Interviewer: The target is a bacterial YokE-like PH domain-containing protein: MTQLDGTVLYESSTTRLNQGNRYALYGDRIELSCKFFFCKKTFVIFKDDLYSISLHKPPVVRTTWWALKLDLADLSDHVGLHRKRGIFKELRFTPDNPDEFVATVNRILELP

The starting design is an 80-residue minibinder: NHHKLSKKERMMARMMLKQLMKVMDKNGLISKKEAKKYRKKFEKALKKNDLSGMAKVMEDAAGKYEELLLYVIAFAKQNQ

Computed backbone of the complex, before any changes:
């Protein structure tokens, strides 16, 4: 298929911790639509740009300084996404059900 | 006795700029000489409790790279 699939296969629900961001999975990509005070950014991560996706606990003592945090990720169990492109190779964000999000991505995008 | 940023707030600010410079260096976006200049400017503003000066240093360093600006903004959100 040479066109982008417009069908959302999984979508996070809005919570206080994800600040109205939308985290959605398609057949070939993840879209992270984010609000940052006065600007918006949608990160589009295609399957071939994705190294891994994993669950993380909130840091107890220190913040995760090397990652770009898309929401209030340091406050709860959350998702870390490792990608090949971009200045920040790790993105941290908090879907309403982080376990389910990671499991669904691994299944749909056929990650190892 | 002047109002000053707390010890914790100063540490967080220094760590944030350090990580910004480190990320820029790893991606070939800044020379070590430029990074040293930004660190010096930032420290000078920090010692004077000059919050707008600190913000300007970060904006100047990150200014043309959207993800770097988002990194700075994300840190502000974490510390509200």
């Amino acid at each position: 298929m040479t066109q982008l699939d417009g069908t959302v296969l999984y979508e996070s629900s809005t919570t206080r911790l994800n600040q109205g961001n939308r985290y959605a999975l398609y057949g070939d990509r993840i879209e992270l639509s984010c609000k940052f005070f006065f600007c918006k950014k949608t990160f589009v991560i295609f399957k071939d740009d994705l190294y891994s996706i994993s669950l993380h606990k909130p840091p107890v003592v220190r913040t995760t300084w090397w990652a770009l945090k898309l929401d209030l990720a340091d406050l709860s169990d959350h998702v870390g996404l490792h990608r090949k492109r971009g200045i920040f190779k790790e993105l941290r964000f908090t879907p309403d059900n982080p376990d389910e999000f990671v499991a669904t991505v691994n299944r749909i995008l056929e990650l190892p | 006795n002047h109002h000053k940023l707390s010890k914790k707030e100063r540490m967080m600010a220094r760590m944030m700029l350090k990580q910004l410079m480190k990320v820029m260096d790893k991606n070939g976006l800044i020379s070590k000489k430029e990074a040293k200049k930004y660190r010096k400017k930032f420290e000078k503003a920090l010692k004077k409790n000059d919050l707008s000066g600190m913000a300007k240093v970060m904006e100047d360093a990150a200014g043309k790279y959207e993800e770097l600006l988002l990194y700075v903004i994300a840190f502000a959100k974490q510390n509200q």

How does it sit?

Designer: Every structure and binding effect here is predicted, not measured. The binder's first helix lies against target Trp65, Ile87 and Phe88. Its fourth helix packs against target Phe36, Phe37 and Phe88, and forms salt bridges from Glu66 to target Lys41 and from Glu67 to target Arg83.

Interviewer: The first trial swaps binder Tyr65 to Phe and Glu67 to Asp. Both touch target Ile87, and Glu67 also hydrogen-bonds to that loop's backbone. Does the variant at least match the start?

Designer: No, it falls far short, with no reliable pose predicted. The shorter Asp may not reach both arginine and backbone, though the lost tyrosine hydroxyl could also matter.

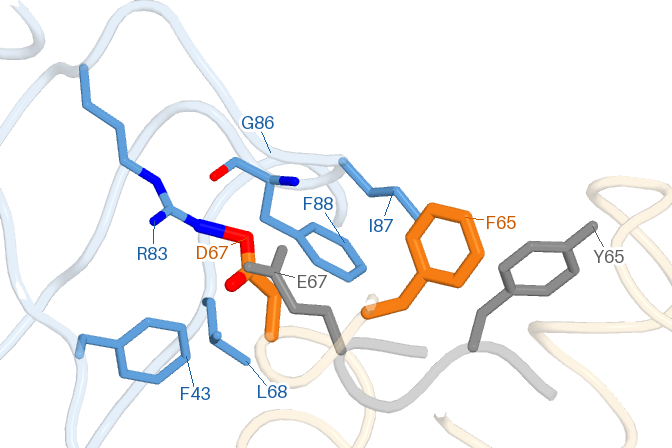
Glu67 to Asp and Tyr65 to Phe near target Arg83, Ile87 and Phe88, with old side chains gray, new ones orange and target residues blue. In every panel, a dashed line is a polar contact in that particular model; the text follows the consensus of the predictions, so the two can differ.

Interviewer: Back on the start, Asn27 to His changes a contact with target Ile87, and Glu66 to Asp shortens target Lys41's partner. What happens to the interaction?

Designer: It is predicted to tighten, making this the running best. His27 keeps target Ile87 and adds packing and a backbone hydrogen bond with target Trp65, while Asp66 keeps the salt bridge. The ring's added contacts may explain the gain, but neither swap is isolated.

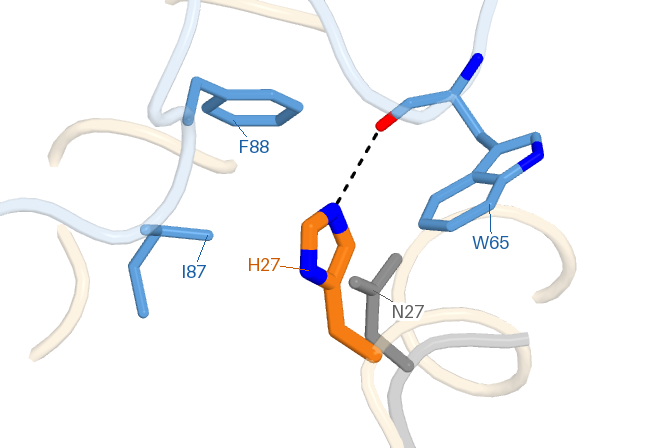
Asn27 to His near target Trp65, Ile87 and Phe88.

Interviewer: Now Tyr65 to Ala, Asp66 to Tyr, Leu68 to Trp and Gln78 to Asp. The first three touch target Ile87, Lys41 and Phe88 respectively; Gln78 only grazes the surface. Is binding up, down or flat?

Designer: Sharply down in the prediction, with no dependable pose. Losing the salt bridge and crowding target Phe88 are plausible causes.

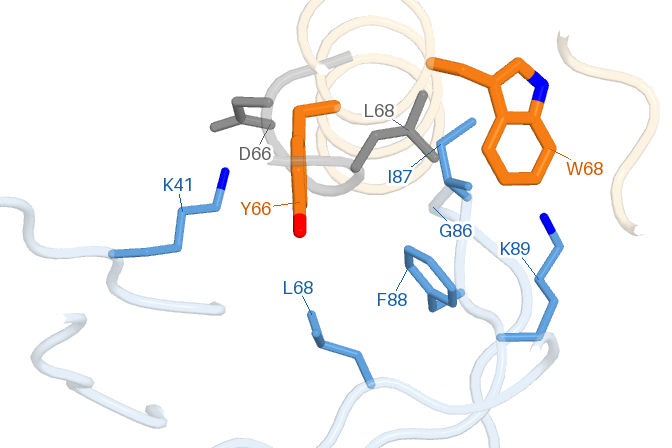
Asp66 to Tyr and Leu68 to Trp near target Lys41, Ile87 and Phe88.

Interviewer: Take His27 to Lys, Tyr65 to Asp, Tyr71 to Val and the peripheral Gln78 to Ile. His27 and Tyr65 meet target Ile87; Tyr71 meets target Thr64, Leu68 and Phe88. Does this equal the running best?

Designer: No, it is predicted to be far worse, and its placement is uncertain. Removing these rings probably strips packing from the target's hydrophobic loops.

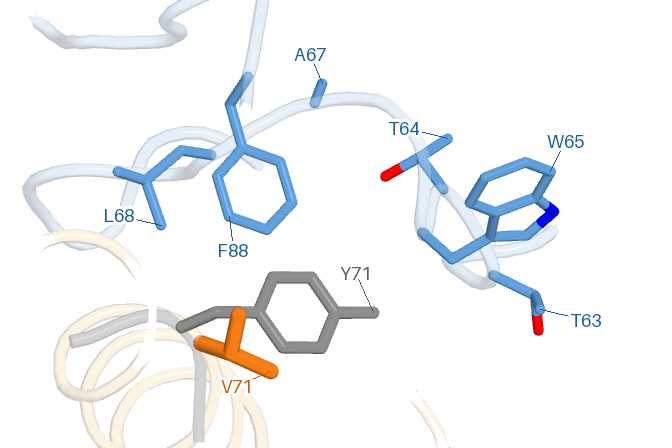
Tyr71 to Val near target Thr64, Leu68 and Phe88.

Interviewer: Binder Leu68 and Tyr71 both lean on target Phe88. What do Leu68 to Ser and Tyr71 to Leu do to the interaction?

Designer: They greatly loosen the modelled interaction, leaving no clear pose. Serine offers little hydrophobic surface and leucine lacks tyrosine's ring and hydroxyl, so target Phe88 may lose its cover.

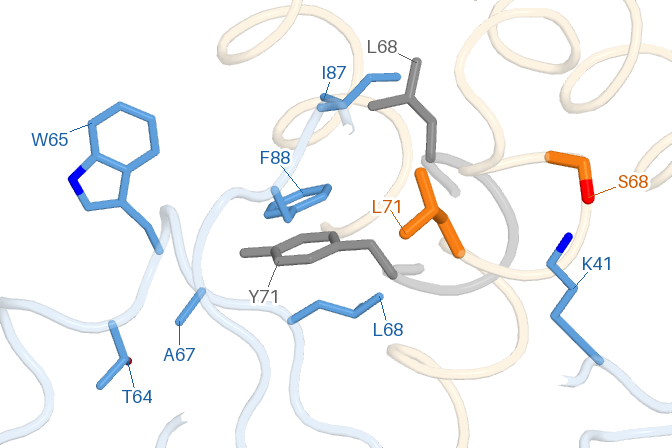
Tyr71 to Leu and Leu68 to Ser near target Thr64, Ile87 and Phe88.

Interviewer: Next come Val23 to Met and Lys26 to Asp, both at target Trp65, with Glu67 to Trp at target Arg83 and Leu70 to Val at target Phe36 and Lys41. Up, down or flat?

Designer: Predicted binding is far down, without a trustworthy pose. Tryptophan cannot replace the salt bridge, which may be part of the cause.

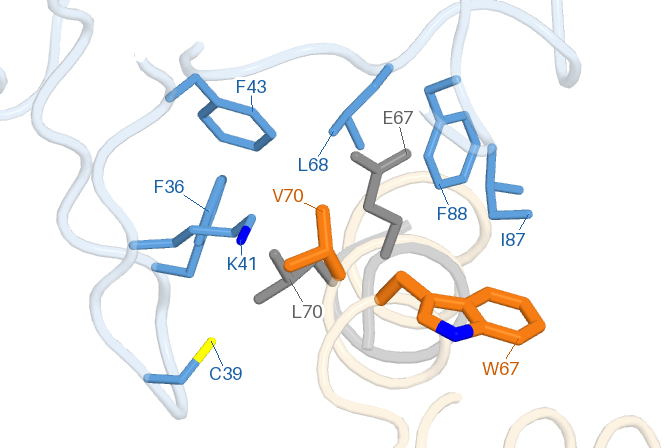
Glu67 to Trp and Leu70 to Val near target Phe36, Lys41 and Phe88.

Interviewer: Consider Lys26 to Glu, His27 to Asn, Gln78 to Tyr and Gln80 to Asn. The first two touch target Trp65; the glutamines make little or no contact. Does this clear the bar?

Designer: No, the prediction falls far short. Tyr78 gains packing around target Lys69 and Leu70, but positions 26 and 27 release target Trp65. The new contacts apparently fail to compensate.

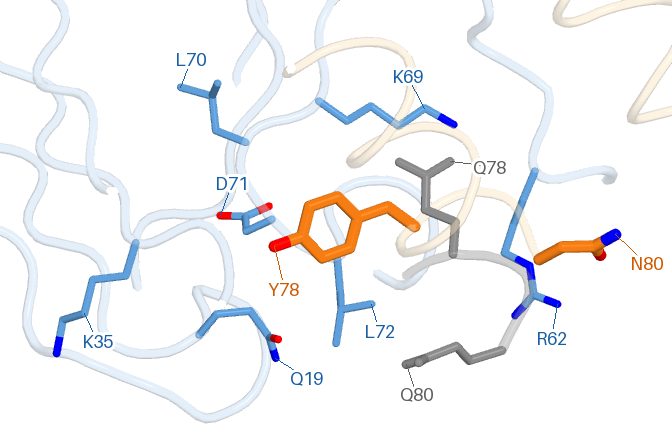
Gln78 to Tyr and Gln80 to Asn near target Gln19, Lys69 and Leu70.

Interviewer: What about His3 to Arg, Leu51 to Gln, Lys64 to Pro and Tyr65 to His? Only Tyr65 has a steady contact, with target Ile87. How does the interaction respond?

Designer: It tightens in the model, and this becomes the running best. The binder shifts: Gln51 meets target Phe38, Leu5 and Glu9 meet target Phe37, and Met12 meets target Phe36, while Val23 and Lys26 leave target Trp65. Enclosing that phenylalanine loop probably helps. The other new residues make no steady contact, and no single swap can take the credit.

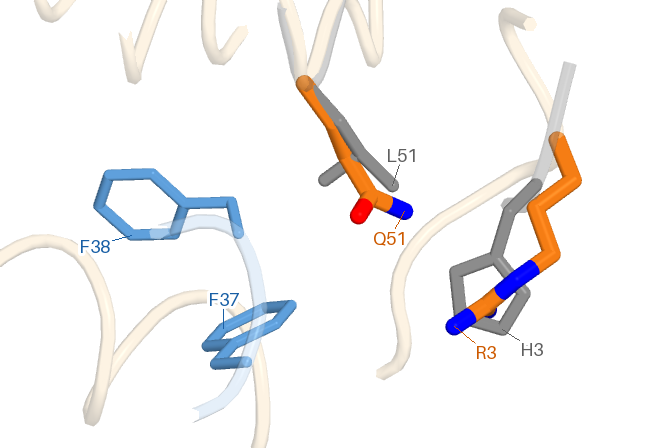
Leu51 to Gln and His3 to Arg, with target Phe37 and Phe38.

Interviewer: In that design, Phe42 touches target Phe38, and Lys77 hydrogen-bonds to target Gln19, Asn21 and Lys35. With Phe42 to Lys and Lys77 to Met, which way does binding go?

Designer: Steeply down, by prediction. The pose moves and neither new residue holds a contact. Methionine cannot donate those side-chain hydrogen bonds, and lysine probably suits the aromatic loop poorly.

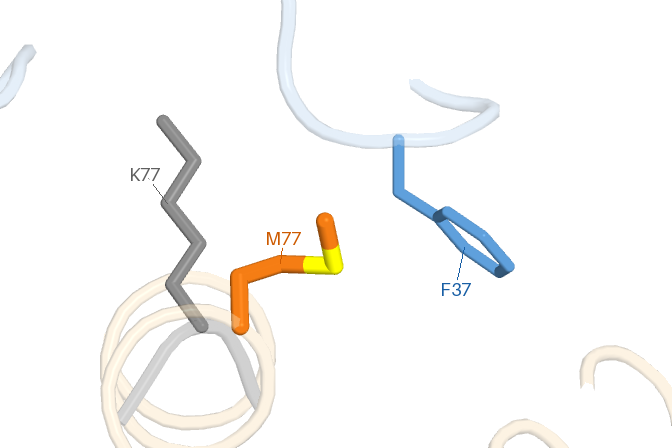
Lys77 to Met, with target Phe37.

Interviewer: Glu59 brushes target Lys40, while Glu67 pairs with target Arg83. Do Glu59 to Trp and Glu67 to Phe keep up with the running best?

Designer: No, they fall far behind, with no credible pose computed. Losing Glu67's charge is again a suspect, though it does not change alone.

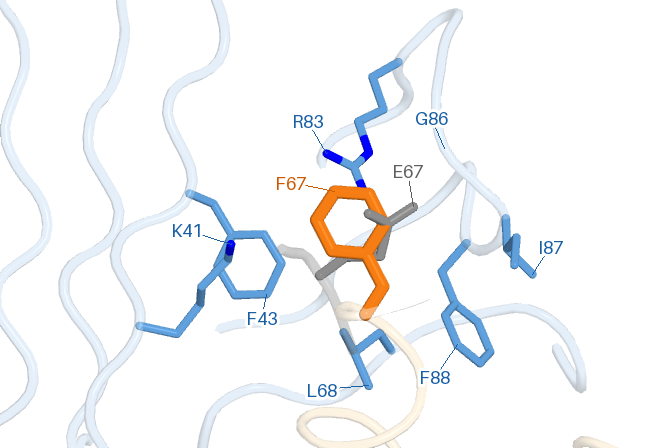
Glu67 to Phe near target Phe43, Arg83 and Ile87.

Interviewer: Arg10 has no steady contact, and Asp66 pairs with target Lys41. What do Arg10 to Lys and Asp66 to Lys do?

Designer: They loosen the predicted interaction severely, and no pose is convincing. The likely reason is that a positive charge now faces target Lys41, turning attraction into repulsion.

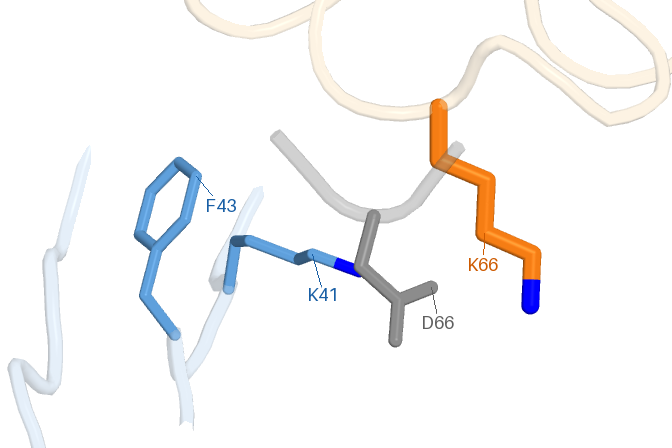
Asp66 to Lys near target Lys41 and Phe43.

Interviewer: Now Met12 to Leu, Met54 to Val, His65 to Val and Gln80 to Gly. All but His65 touch the target's phenylalanine loop. Up, down or flat?

Designer: Far down in the model, with the placement unresolved. Flexible methionines may wrap those rings better than shorter, branched side chains.

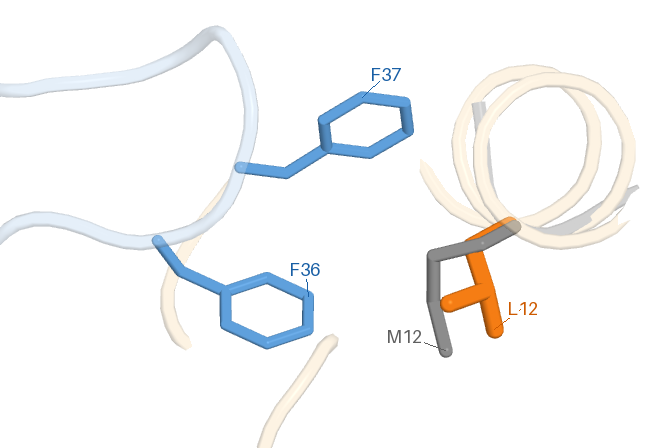
Met12 to Leu near target Phe36 and Phe37.

Interviewer: Ala13 rests on target Phe38, and Glu59 skims target Lys40. Is a variant with Ala13 to Gly and Glu59 to Arg at least as good?

Designer: No, it is predicted to be much worse. Arg59 gains packing and a backbone hydrogen bond at target Phe38, but Gly13 loses contact, and the shifted binder gives up first-helix contacts with target Phe36 and Phe37. Glycine may destabilize that helix.

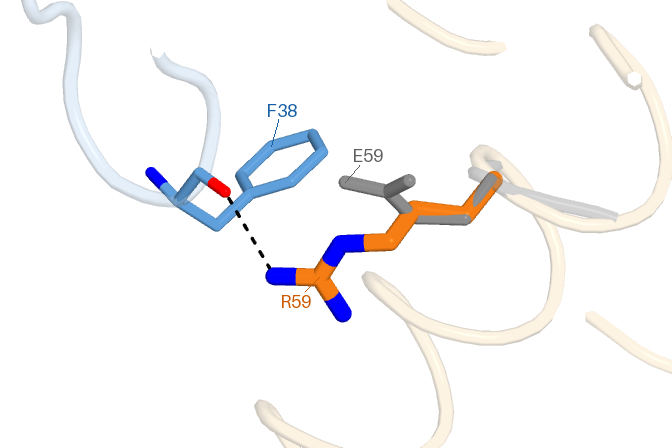
Glu59 to Arg beside target Phe38.

Interviewer: Met16 touches target Phe36, Phe38 and Cys39, and Ile73 nestles among target Cys34, Phe36, Cys39 and their neighbors. How do Met16 to Phe and Ile73 to Ser affect the interaction?

Designer: It is expected to loosen greatly. Both new residues touch the loop in a shifted pose, with Ser73 hydrogen-bonding to target Phe37's backbone. That probably cannot replace isoleucine's packing at the loop's base.

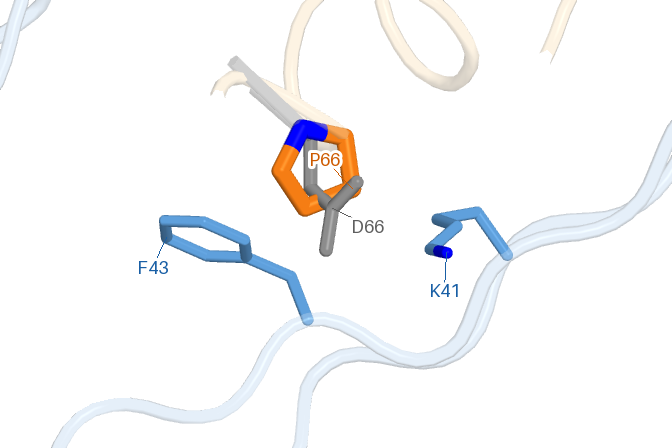
Ile73 to Ser and Met16 to Phe near target Phe36, Phe37 and Phe38.

Interviewer: Consider Arg10 to Lys, Asp66 to Pro, Tyr71 to His and Gln78 to Lys, the trial that in sequence comes just before that pair, from the same running best. Asp66 pairs with target Lys41 and Tyr71 covers target Leu68 and Phe88; the others make little or no contact. Which way does binding go?

Designer: Far down in the prediction, with no settled pose. Proline removes the salt bridge and histidine offers less hydrophobic surface; either could contribute.

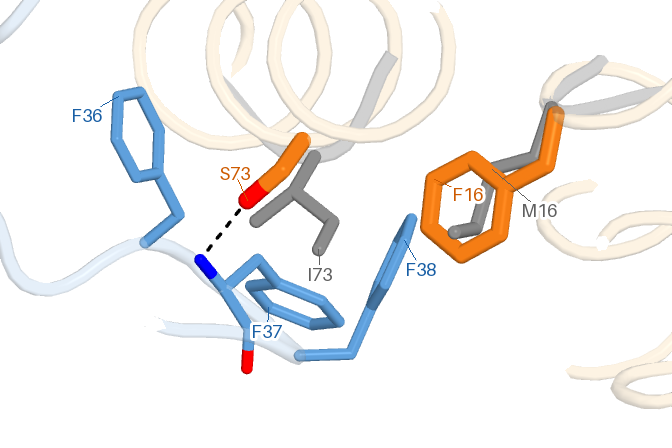
Ile73 to Ser and Met16 to Phe with target Phe36, Phe37 and Phe38 are shown here, while the preceding close-up instead shows Asp66 to Pro with target Lys41 and Phe43.

Interviewer: Leu69 grazes target Lys41, and Ala74 touches target Leu70. Do Leu69 to Gln and Ala74 to Leu clear the bar?

Designer: No, the prediction misses it widely. Gln69 holds no contact, and Leu74 meets target Phe36 in a displaced pose. Position 74 may lack room for leucine.

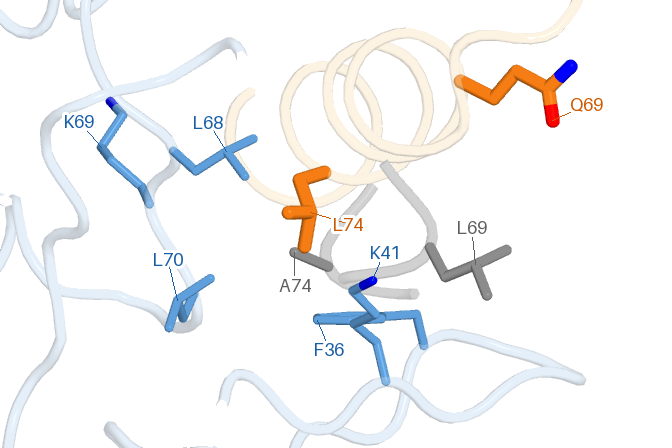
Ala74 to Leu and Leu69 to Gln near target Phe36, Lys41 and Leu70.

Interviewer: Those positions change again with Leu69 to Ala and Ala74 to Met, alongside Leu68 to Phe and Leu70 to Phe. Binder Leu68 touches target Ile87 and Phe88; binder Leu70 touches target Phe43, Leu68 and Leu70. What happens to the interaction?

Designer: It loosens drastically in the model, with no reliable placement. The extra bulk probably overfills a closely fitted surface.

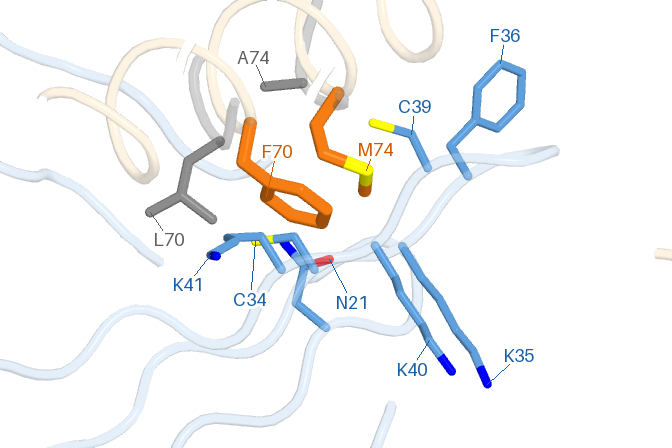
Leu70 to Phe and Ala74 to Met near target Cys34, Phe36 and Lys41.

Interviewer: Glu9 lies against target Phe37, and Leu69 just reaches target Lys41. With Glu9 to Phe and Leu69 to Phe, is binding up, down or flat?

Designer: Predicted binding is far down. Neither ring finds a steady partner, and the pose shifts, pulling Leu5 and Met12 from target Phe37 and Phe36 respectively. The contacts don't explain why it moves.

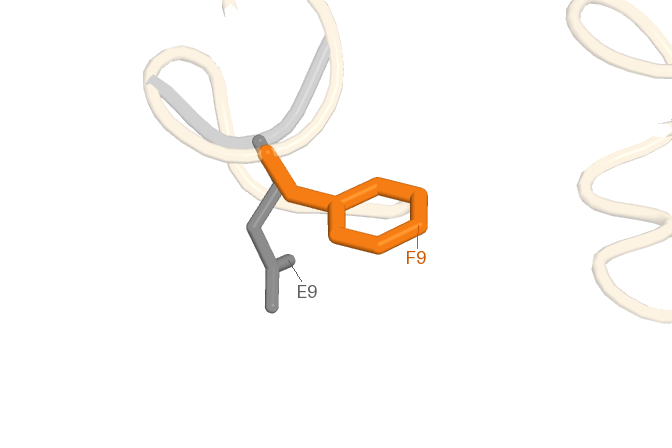
Glu9 to Phe, with no target residue close enough to draw.

Interviewer: Glu9 and Gln51 touch target Phe37 and Phe38 respectively. Do Glu9 to Gln and Gln51 to Thr match the running best?

Designer: No, they are predicted to fall far short. Both contacts vanish, and the first helix returns toward target Trp65. The hold on the phenylalanine loop seems sensitive even to modest swaps.

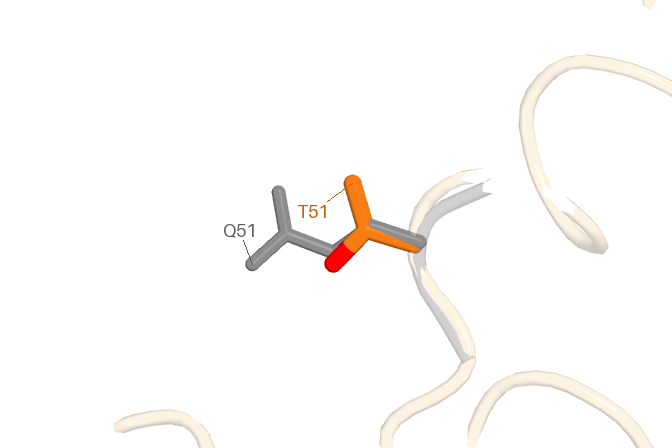
Gln51 to Thr, with no target residue close enough to draw.

Interviewer: Which design is best overall?

Designer: The one carrying Asn27 to His and Glu66 to Asp, plus His3 to Arg, Leu51 to Gln, Lys64 to Pro and Tyr65 to His. It is predicted to be far better than the start, with a confidently modelled interface: NHRKLSKKERMMARMMLKQLMKVMDKHGLISKKEAKKYRKKFEKALKKNDQSGMAKVMEDAAGPHDELLLYVIAFAKQNQ

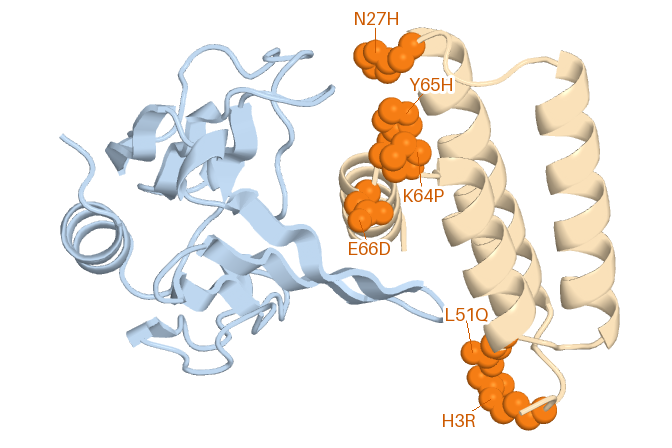
The final complex, with the target pale blue, the binder pale orange and side chains that differ from the start as orange spheres.

Interviewer: What does this target want from a binder?

Designer: The predictions favor a largely hydrophobic cradle around target Phe36, Phe37 and Phe38, built from binder Met12, Met16, Met54, Met58, Phe42 and small Ala13, with Leu5, Glu9 and Gln51 joining in.

On the binder's fourth helix, they favor acids at 66 and 67 for target Lys41 and Arg83, leucines at 68 and 70, tyrosine at 71, isoleucine at 73 and alanine at 74 for close packing, and Lys77 for hydrogen bonds.

They disfavor removing those acids, enlarging the snug residues, or trading hydrophobic packing for small polar side chains. Because the swaps come in groups, each position's preference remains an inference.